Scientist: The target is a phosphohydrolase from Actinomycetes: MSSMGDRWAHVLAVGSLAAKLAAQTRHVPDVVVAAAWLHDIGYAPHVRSSGFHPVDGADFLAARHAPSELVSLVAYHSGAAYEAEERGLAAKLAAFGEPEQTNLDMLTLVDMSTGPTGIRVSVHQRLAEILTRYDTDHPVHRAITRSRESLIESCVRAARLLDLSDEWVFAPV

The starting nanobody, numbered sequentially along its chain, is: QVQLQESGGGLVQAGGSLRLSCAASGSNVSGAVKGWYRQAPGKQREFVAISMGGSTYYAGSVKGRFTISRDNAKNTVYLQMNSLEPEDTAVYYCNVFYKNKNYWGQGTQVTVSA

A model of the two together, with the target as the first chain:
């Protein structure tokens, strides 16, 4: 179970990684960097509402008139659609509209390459860690079991677009 | 604790094939993420293949030539290497990621002669 300090360290690392990649290439739009910084804002006490942080963060940003693509990226980040189905929140999530897939792939890559304490990890180890953390009947475990192939493919697409090697994605840490 | 023992390395001519095996002991790792990595002299260790759940992923340089597979009953993971090239020469390491820890074998040498 992550503390708020660990959550903050994770978000800072994800945002920093997105910004670093954006400095190296024009393929990472500003909206993806912004989403990387904001993707977990739904965990903040003053933002939390339903307890499903992708939706809570997206609602908060929409109320502040954030661009629709940013709102959609926060709502859908890192396989949130699969978890929304397991939680019975698919209709609520669908109300935000889907983000552009390339943007979502890049956000997924930086989020899944960053561990819960902000340390760089491989995508497959990140997924395996999540599956260990939750019981097999937990919505998160069911969601990751269903989505792990799609999430890895999303990360590989993003890495290739950004001219990153397979070693960048799959190296054990 | 998990112990890994690689076998099946050796000298082979270019175009040849080898099958590497990695036997795990100490715990049943049938549900774990399993992989193969390699390190040529003077180079950094590089990704070769992983098996996670029902899915497999390969480095671009070996895709189509190498196949990772597992036999959960024997607690063993395999790497079938076909159409070997001199650039495949390296020490090959088995990796298992189990209960948030990486376990590594001691490596097996593969040498591909022209």
């Amino acid at each position: 179970m992550s503390s708020m300090g660990d959550r903050w360290a994770h978000v800072l690392a994800v945002g920093s990684l997105a910004a670093k990649l954006a400095a190296q290439t024009r393929h990472v739009p500003d909206v993806v960097v912004a989403a990387a910084w904001l993707h977990d804002i739904g965990y903040a006490p003053h933002v939390r509402s339903s307890g499903f942080h992708p939706v809570d963060g997206a609602d908060f940003l929409a109320a502040r008139h954030a661009p629709s693509e940013l709102v959609s990226l926060v709502a859908y980040h890192s396989g949130a659609a699969y978890e929304a189905e397991e939680r019975g929140l698919a209709a609520k999530l669908a109300a935000f509209g889907e983000p552009e897939q390339t943007n979502l792939d890049m956000l997924t890559l930086v989020d899944m390459s960053t561990g819960p304490t902000g340390i760089r990890v491989s995508v497959h180890q990140r997924l395996a860690e999540i599956l260990t953390r939750y019981d097999t009947d937990h919505p998160v475990h069911r969601a990751i079991t269903r989505s792990r192939e799609s999430l890895i493919e999303s990360c590989v697409r993003a890495a290739r677009l950004l001219d990153l090697s397979d070693e960048w994605v799959f190296a054990p840490v | 604790q998990v112990q890994l023992q690689e076998s099946g390395g050796g000298l082979v001519q270019a175009g040849g094939s080898l099958r590497l095996s990695c036997a795990a002991s100490g715990s049943n790792v049938s549900g774990a993420v399993k992989g193969w990595y390699r390190q040529a002299p003077g180079k950094q260790r590089e990704f070769v293949a992983i098996s996670m759940g029902g899915s497999t992923y390969y480095a671009g340089s070996v895709k189509g030539r190498f196949t990772i597979s597992r036999d959960n009953a024997k607690n063993t993971v395999y790497l079938q290497m076909n159409s070997l090239e001199p650039e495949d020469t390296a020490v090959y390491y088995c990796n298992v990621f189990y209960k948030n820890k990486n376990y590594w074998g001691q490596g097996t040498q593969v040498t591909v002669s022209a």

Colleague: Every structure and binding outcome here comes from computation rather than measurement.

Scientist: What do M52W and Y57H, both in the binder's CDR2, do?

Colleague: They are predicted to boost binding, making this design the current lead. Met52 lies against the target's His124, Leu127 and Ala128; tryptophan keeps those contacts and also reaches Leu131 and Arg148. His57 retains the tyrosine's contacts with target Ile152 and Phe170 and adds His124. The broad indole plausibly covers more of this helical surface, though either mutation could contribute.

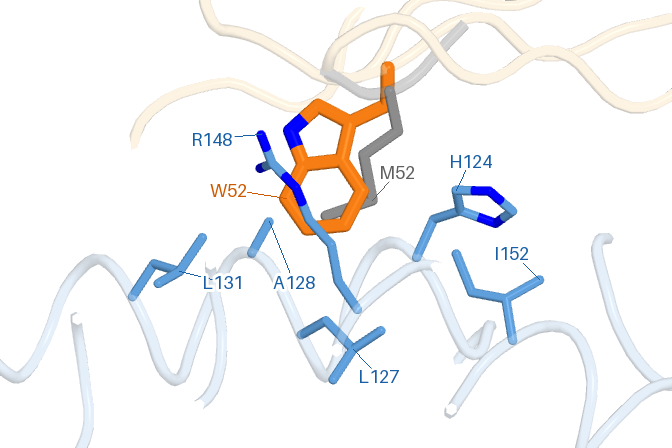
M52W, with the old side chain gray, the new one orange, and target His124, Leu127, Ala128, Leu131, Arg148 and Ile152 blue. Only one of the repeated predictions is pictured each time, with dashes for its possible hydrogen bonds; the text follows the consensus of the predictions, so the two can differ.

Scientist: And N28S in CDR1 with N100P in CDR3?

Colleague: Predicted affinity rises, so both carry forward. Neither residue at position 28 makes lasting contact with the target. Asn100 rests against target Glu129, which proline only grazes, and the binder's His57 loses its contact with target His124. These contacts don't explain the gain.

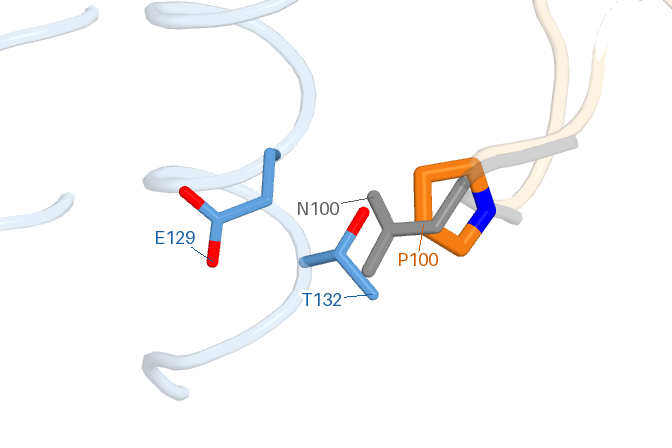
N100P beside target Glu129 and Thr132.

Scientist: What about W52F and G53S in CDR2?

Colleague: Computed binding goes down sharply. In the current lead, Trp52 spans target His124, Leu127, Ala128, Leu131, Arg148 and Ile152, while Gly53 just brushes Arg148. The variant has no reliable placement on the target, so its contacts are unknown. Phenylalanine may be too small to span that patch, but the serine could matter too.

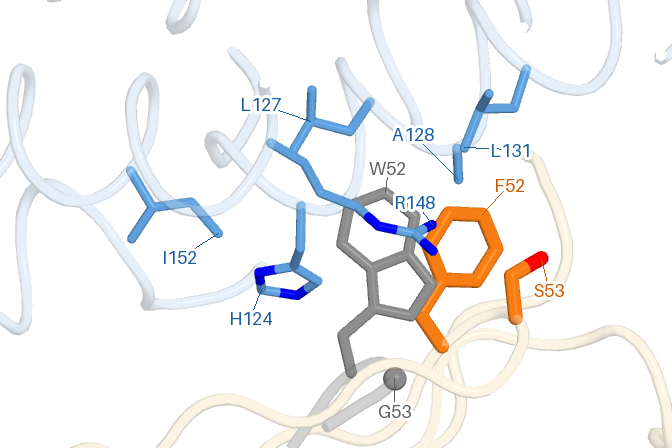
W52F and G53S with target His124, Leu127, Ala128, Leu131, Arg148 and Ile152.

Scientist: How does a design with W52Y, G53A and S55R fare?

Colleague: Its predicted affinity is far lower, and its binding position is uncertain. Tyrosine puts a smaller ring and a hydroxyl where Trp52 meets largely nonpolar side chains, and alanine adds a methyl next door. Arginine might seem suited to target Glu149, which Ser55 contacts, but any such attraction fails to rescue this combination.

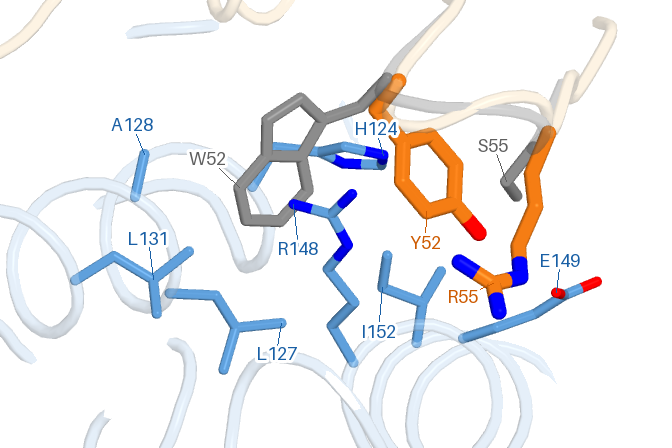
W52Y and S55R laid onto the current lead's pose, near target residues including Leu131, Arg148 and Glu149.

Scientist: Suppose W52I comes with Y58N, also in CDR2?

Colleague: That is predicted to diminish binding greatly, and no dependable complex emerges. Tyr58 only skims target Asp166, whereas Trp52 has extensive contacts, so position 52 is the likelier cause. Isoleucine is hydrophobic but short and branched, suggesting that this patch needs reach and a flat surface as well.

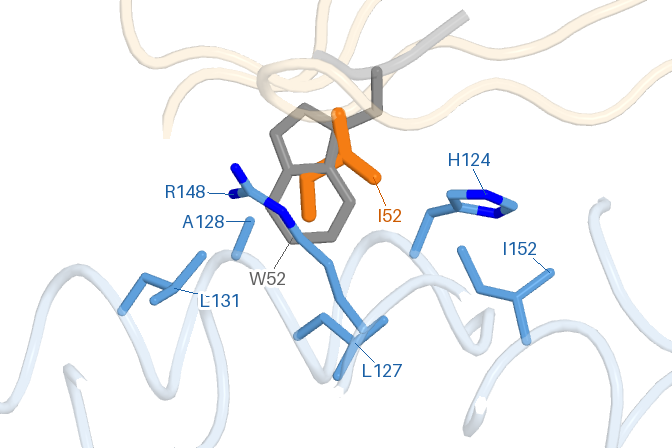
W52I among target His124, Leu127, Ala128, Leu131, Arg148 and Ile152.

Scientist: What happens with Y98G and K101E in CDR3?

Colleague: Predicted affinity falls steeply. Neither position holds a steady contact with the target before or after, so the contacts offer no explanation. Glycine might loosen the loop, and swapping a positive charge for a negative one might be unfavorable near an acidic site.

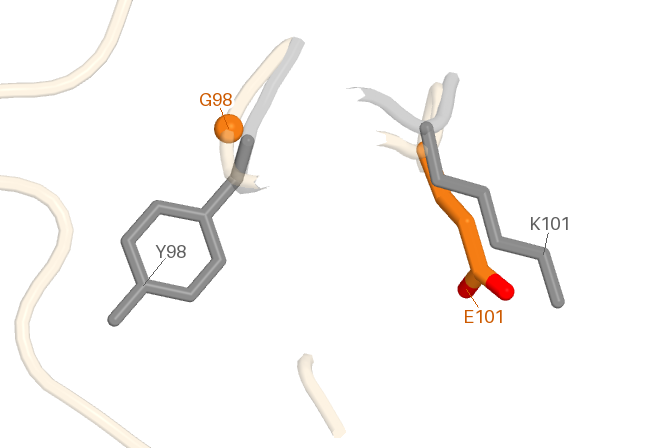
Y98G and K101E, with no target residue close enough to draw.

Scientist: And S55N, F97E and P100I together?

Colleague: Computed binding goes far down, and the variant cannot be placed with confidence. In the current lead, Ser55 meets target Glu149, Phe97 in CDR3 lies on target Gln125 and Ala128, and Pro100 grazes target Glu129. Replacing an aromatic ring with a carboxylate beside that helix could cost packing and add repulsion, though the three mutations aren't separated.

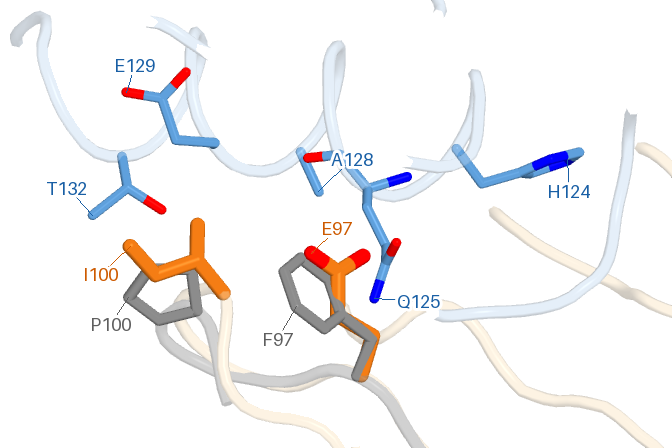
F97E and P100I superimposed on the current lead's pose, with target His124, Gln125, Ala128, Glu129 and Thr132.

Scientist: What do Y58D, F97Y and P100I give?

Colleague: A much lower predicted affinity, so the current lead stays. Asp58 loses the tyrosine's faint contact with target Asp166, perhaps because the two acids repel. Tyr97 keeps target Gln125 but misses Ala128, while Ile100 sits more fully against target Glu129 than proline does. The loss can't be pinned on one mutation.

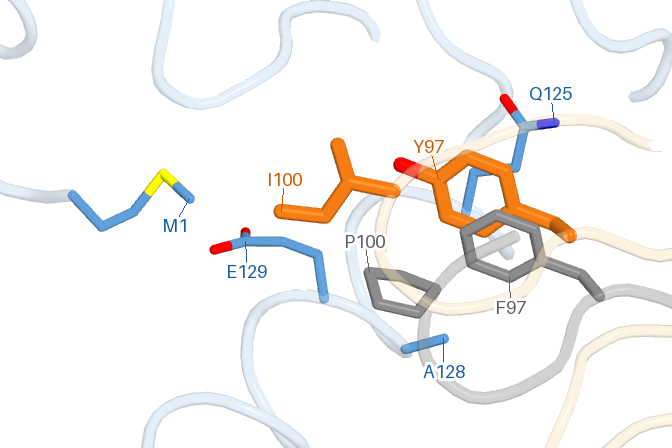
F97Y and P100I with target Met1, Gln125, Ala128 and Glu129.

Scientist: What do G53L, F97Y and P100N give?

Colleague: Computed binding goes up, and this design becomes the current lead. Where Gly53 hardly reaches target Arg148, Leu53 packs against it and forms a backbone hydrogen bond. Arginine's long hydrocarbon stem is a reasonable partner for leucine, which may account for the gain. Tyr97 here keeps both target Gln125 and Ala128, and the restored Asn100 settles against target Glu129 again. F97Y thus appears in both a gain and a loss, leaving its own effect unresolved.

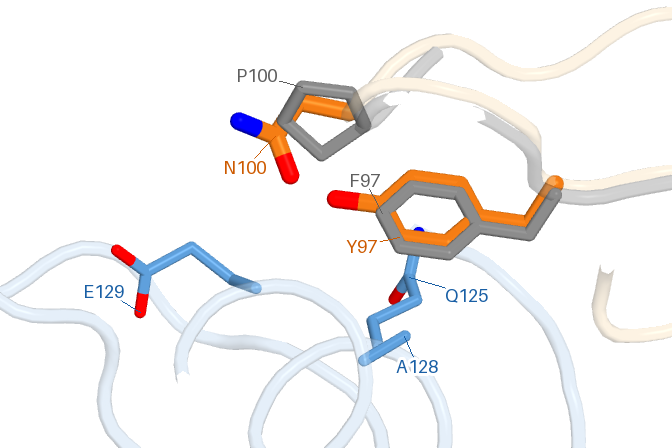
F97Y and P100N facing target Gln125, Ala128 and Glu129.

Scientist: How about W52F paired with N95S in CDR3?

Colleague: Predicted affinity falls a long way, with no trustworthy pose to inspect. The design shrinks both Trp52 and Asn95, which rests on target Pro172. Every design replacing the tryptophan fares badly, whatever accompanies the swap. That points to a need for the large indole, although none changes it alone.

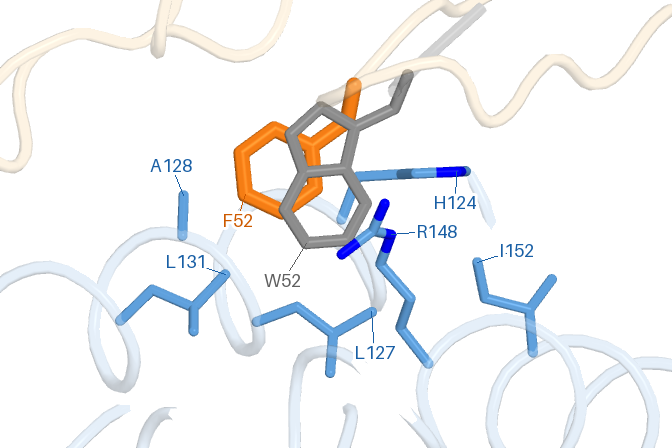
W52F against target His124, Leu127, Ala128, Leu131, Arg148 and Ile152.

Scientist: And I50V with L53I, both in CDR2?

Colleague: These are predicted to diminish binding, though less severely. Ile50 touches target His124 and Phe170; valine, one carbon smaller, keeps only His124. Ile53 loses the backbone hydrogen bond and most of the contact with target Arg148, possibly because branching near the backbone fits poorly. Elsewhere, Trp52 parts from target Ile152, and His57 loses a hydrogen bond to target Glu153. Even conservative swaps may shift a whole loop.

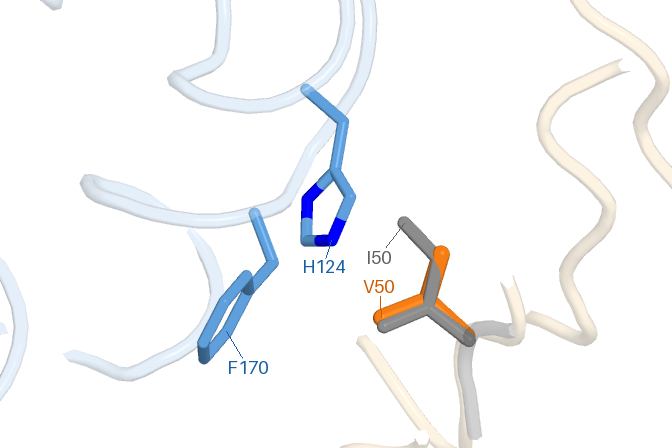
I50V next to target His124 and Phe170.

Scientist: What comes of A59K in CDR2 plus Y97S?

Colleague: Computed binding goes down heavily. Position 59 only brushes target Asp166 either way. Ser97 merely grazes target Gln125 and Pro172, whereas tyrosine covers Gln125 and Ala128. The binder also loses Trp52's contact with Ile152, His57's hydrogen bond to Glu153 and Asn100's contact with Glu129. The ring at 97 may help seat the wider interface.

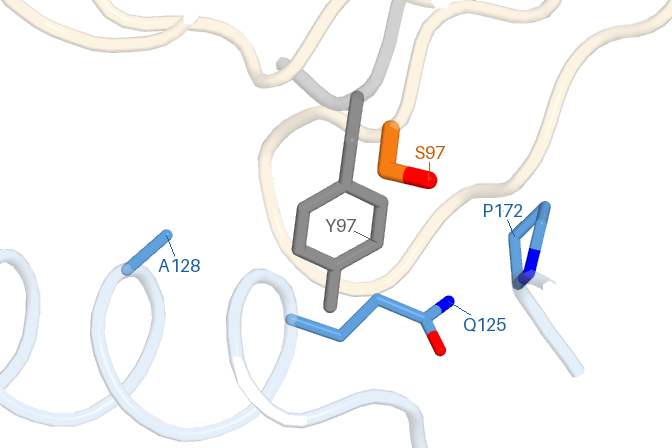
Y97S with target Gln125, Ala128 and Pro172.

Scientist: What if the mutations are N95I and Y97K?

Colleague: Predicted affinity is much lower, and the binder's placement is unresolved. Isoleucine replaces the polar Asn95 beside target Pro172, and lysine removes the ring lying on target Gln125 and Ala128. A flexible, charged chain is probably a poor substitute for that flat surface, but position 95 may share the blame.

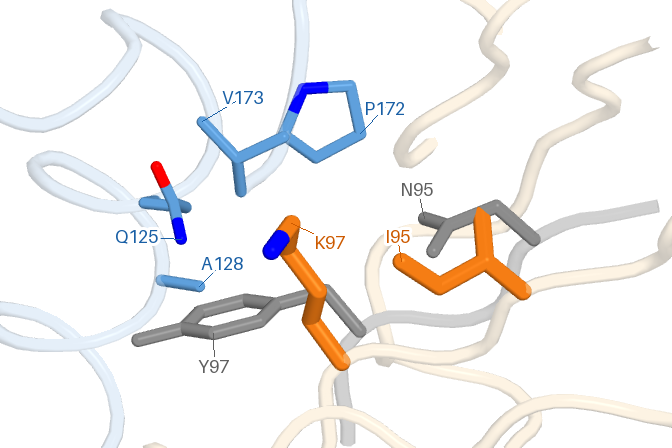
Y97K and N95I near target Gln125, Ala128, Pro172 and Val173.

Scientist: How do L53Y and Y97Q compare with the current lead?

Colleague: They are predicted to diminish binding markedly. Tyr53 still leans on target Arg148 but lacks the backbone hydrogen bond. Gln97 keeps target Gln125 and trades Ala128 for Pro172. The binder's Asn102 also gains contact with Pro172, while its Asn100 leaves target Glu129. The new contacts apparently don't make up for those lost.

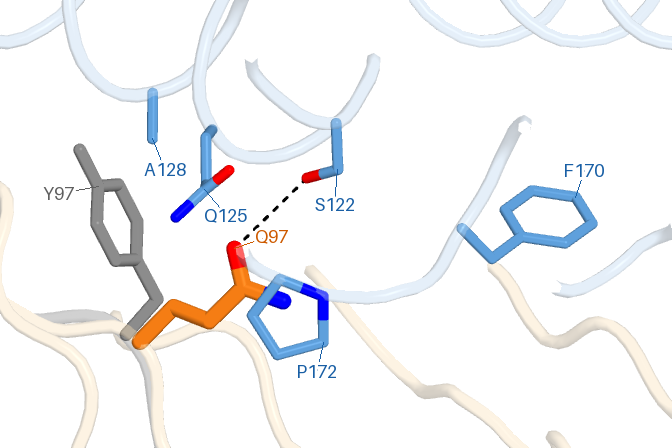
Y97Q with target Ser122, Gln125, Ala128, Phe170 and Pro172.

Scientist: And I50V combined with Y97E?

Colleague: Predicted affinity falls drastically, leaving no reliable view of the new contacts. Valine shortens the side chain that reaches target His124 and Phe170, and glutamate puts a charge where the ring meets target Gln125 and Ala128. Both substitutions also occur in earlier losses, so either could contribute.

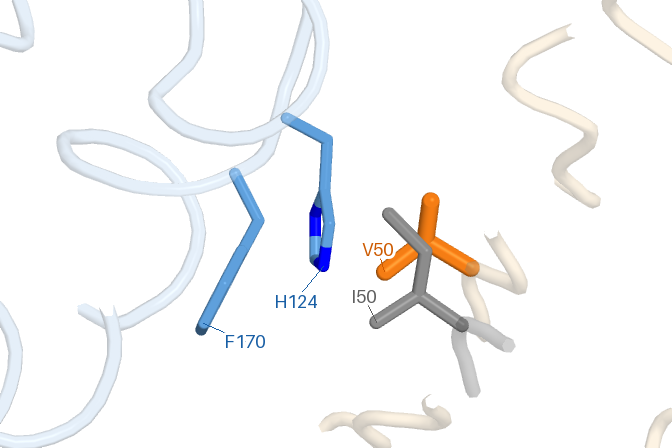
I50V alongside target His124 and Phe170.

Scientist: Which design comes out best overall?

Colleague: The one carrying N28S, M52W, G53L, Y57H and F97Y, with position 100 back at asparagine. Its predicted affinity is far higher than the starting design's, and its interface is modelled with confidence. Its sequence is: QVQLQESGGGLVQAGGSLRLSCAASGSSVSGAVKGWYRQAPGKQREFVAISWLGSTHYAGSVKGRFTISRDNAKNTVYLQMNSLEPEDTAVYYCNVYYKNKNYWGQGTQVTVSA

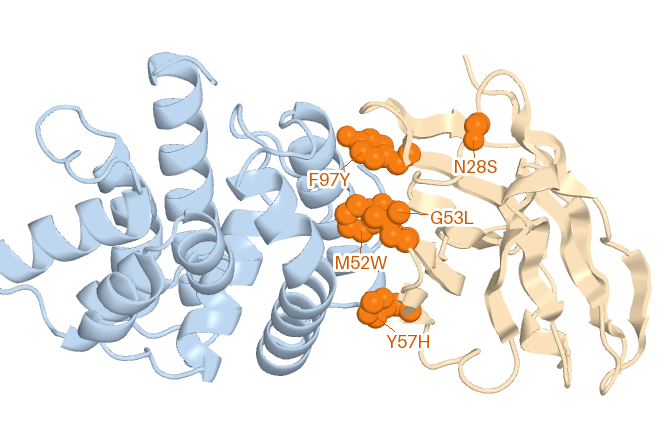
The whole final complex, with the target pale blue, the binder pale orange and side chains that differ from the start as orange spheres.

Scientist: So what does this target want from a binder?

Colleague: The predictions favor large, well-fitted side chains against its helices, although these preferences are inferred from combined mutations. In CDR2, that means tryptophan at 52 across the patch from target His124 to Ile152, leucine at 53 against Arg148, isoleucine at 50 reaching His124 and Phe170, and histidine at 57 touching Ile152 and Phe170 while hydrogen bonding to Glu153. In CDR3, they favor an aromatic ring at 97 over target Gln125 and Ala128, with asparagines at 95, 100 and 102 meeting target Pro172, Glu129 and Val173, respectively. The binder's framework aromatics Tyr37, Phe47 and Trp104, never varied here, hold the target's stretch from Asp166 to Pro172.

The predictions disfavor designs with smaller residues at 50 or 52, small, flexible or charged replacements for the ring at 97, or residues at 53 that lose the backbone hydrogen bond. They also argue for caution with added acidic residues near this already acidic site, and against assuming that positions without target contacts, such as 98 and 101, are free to change.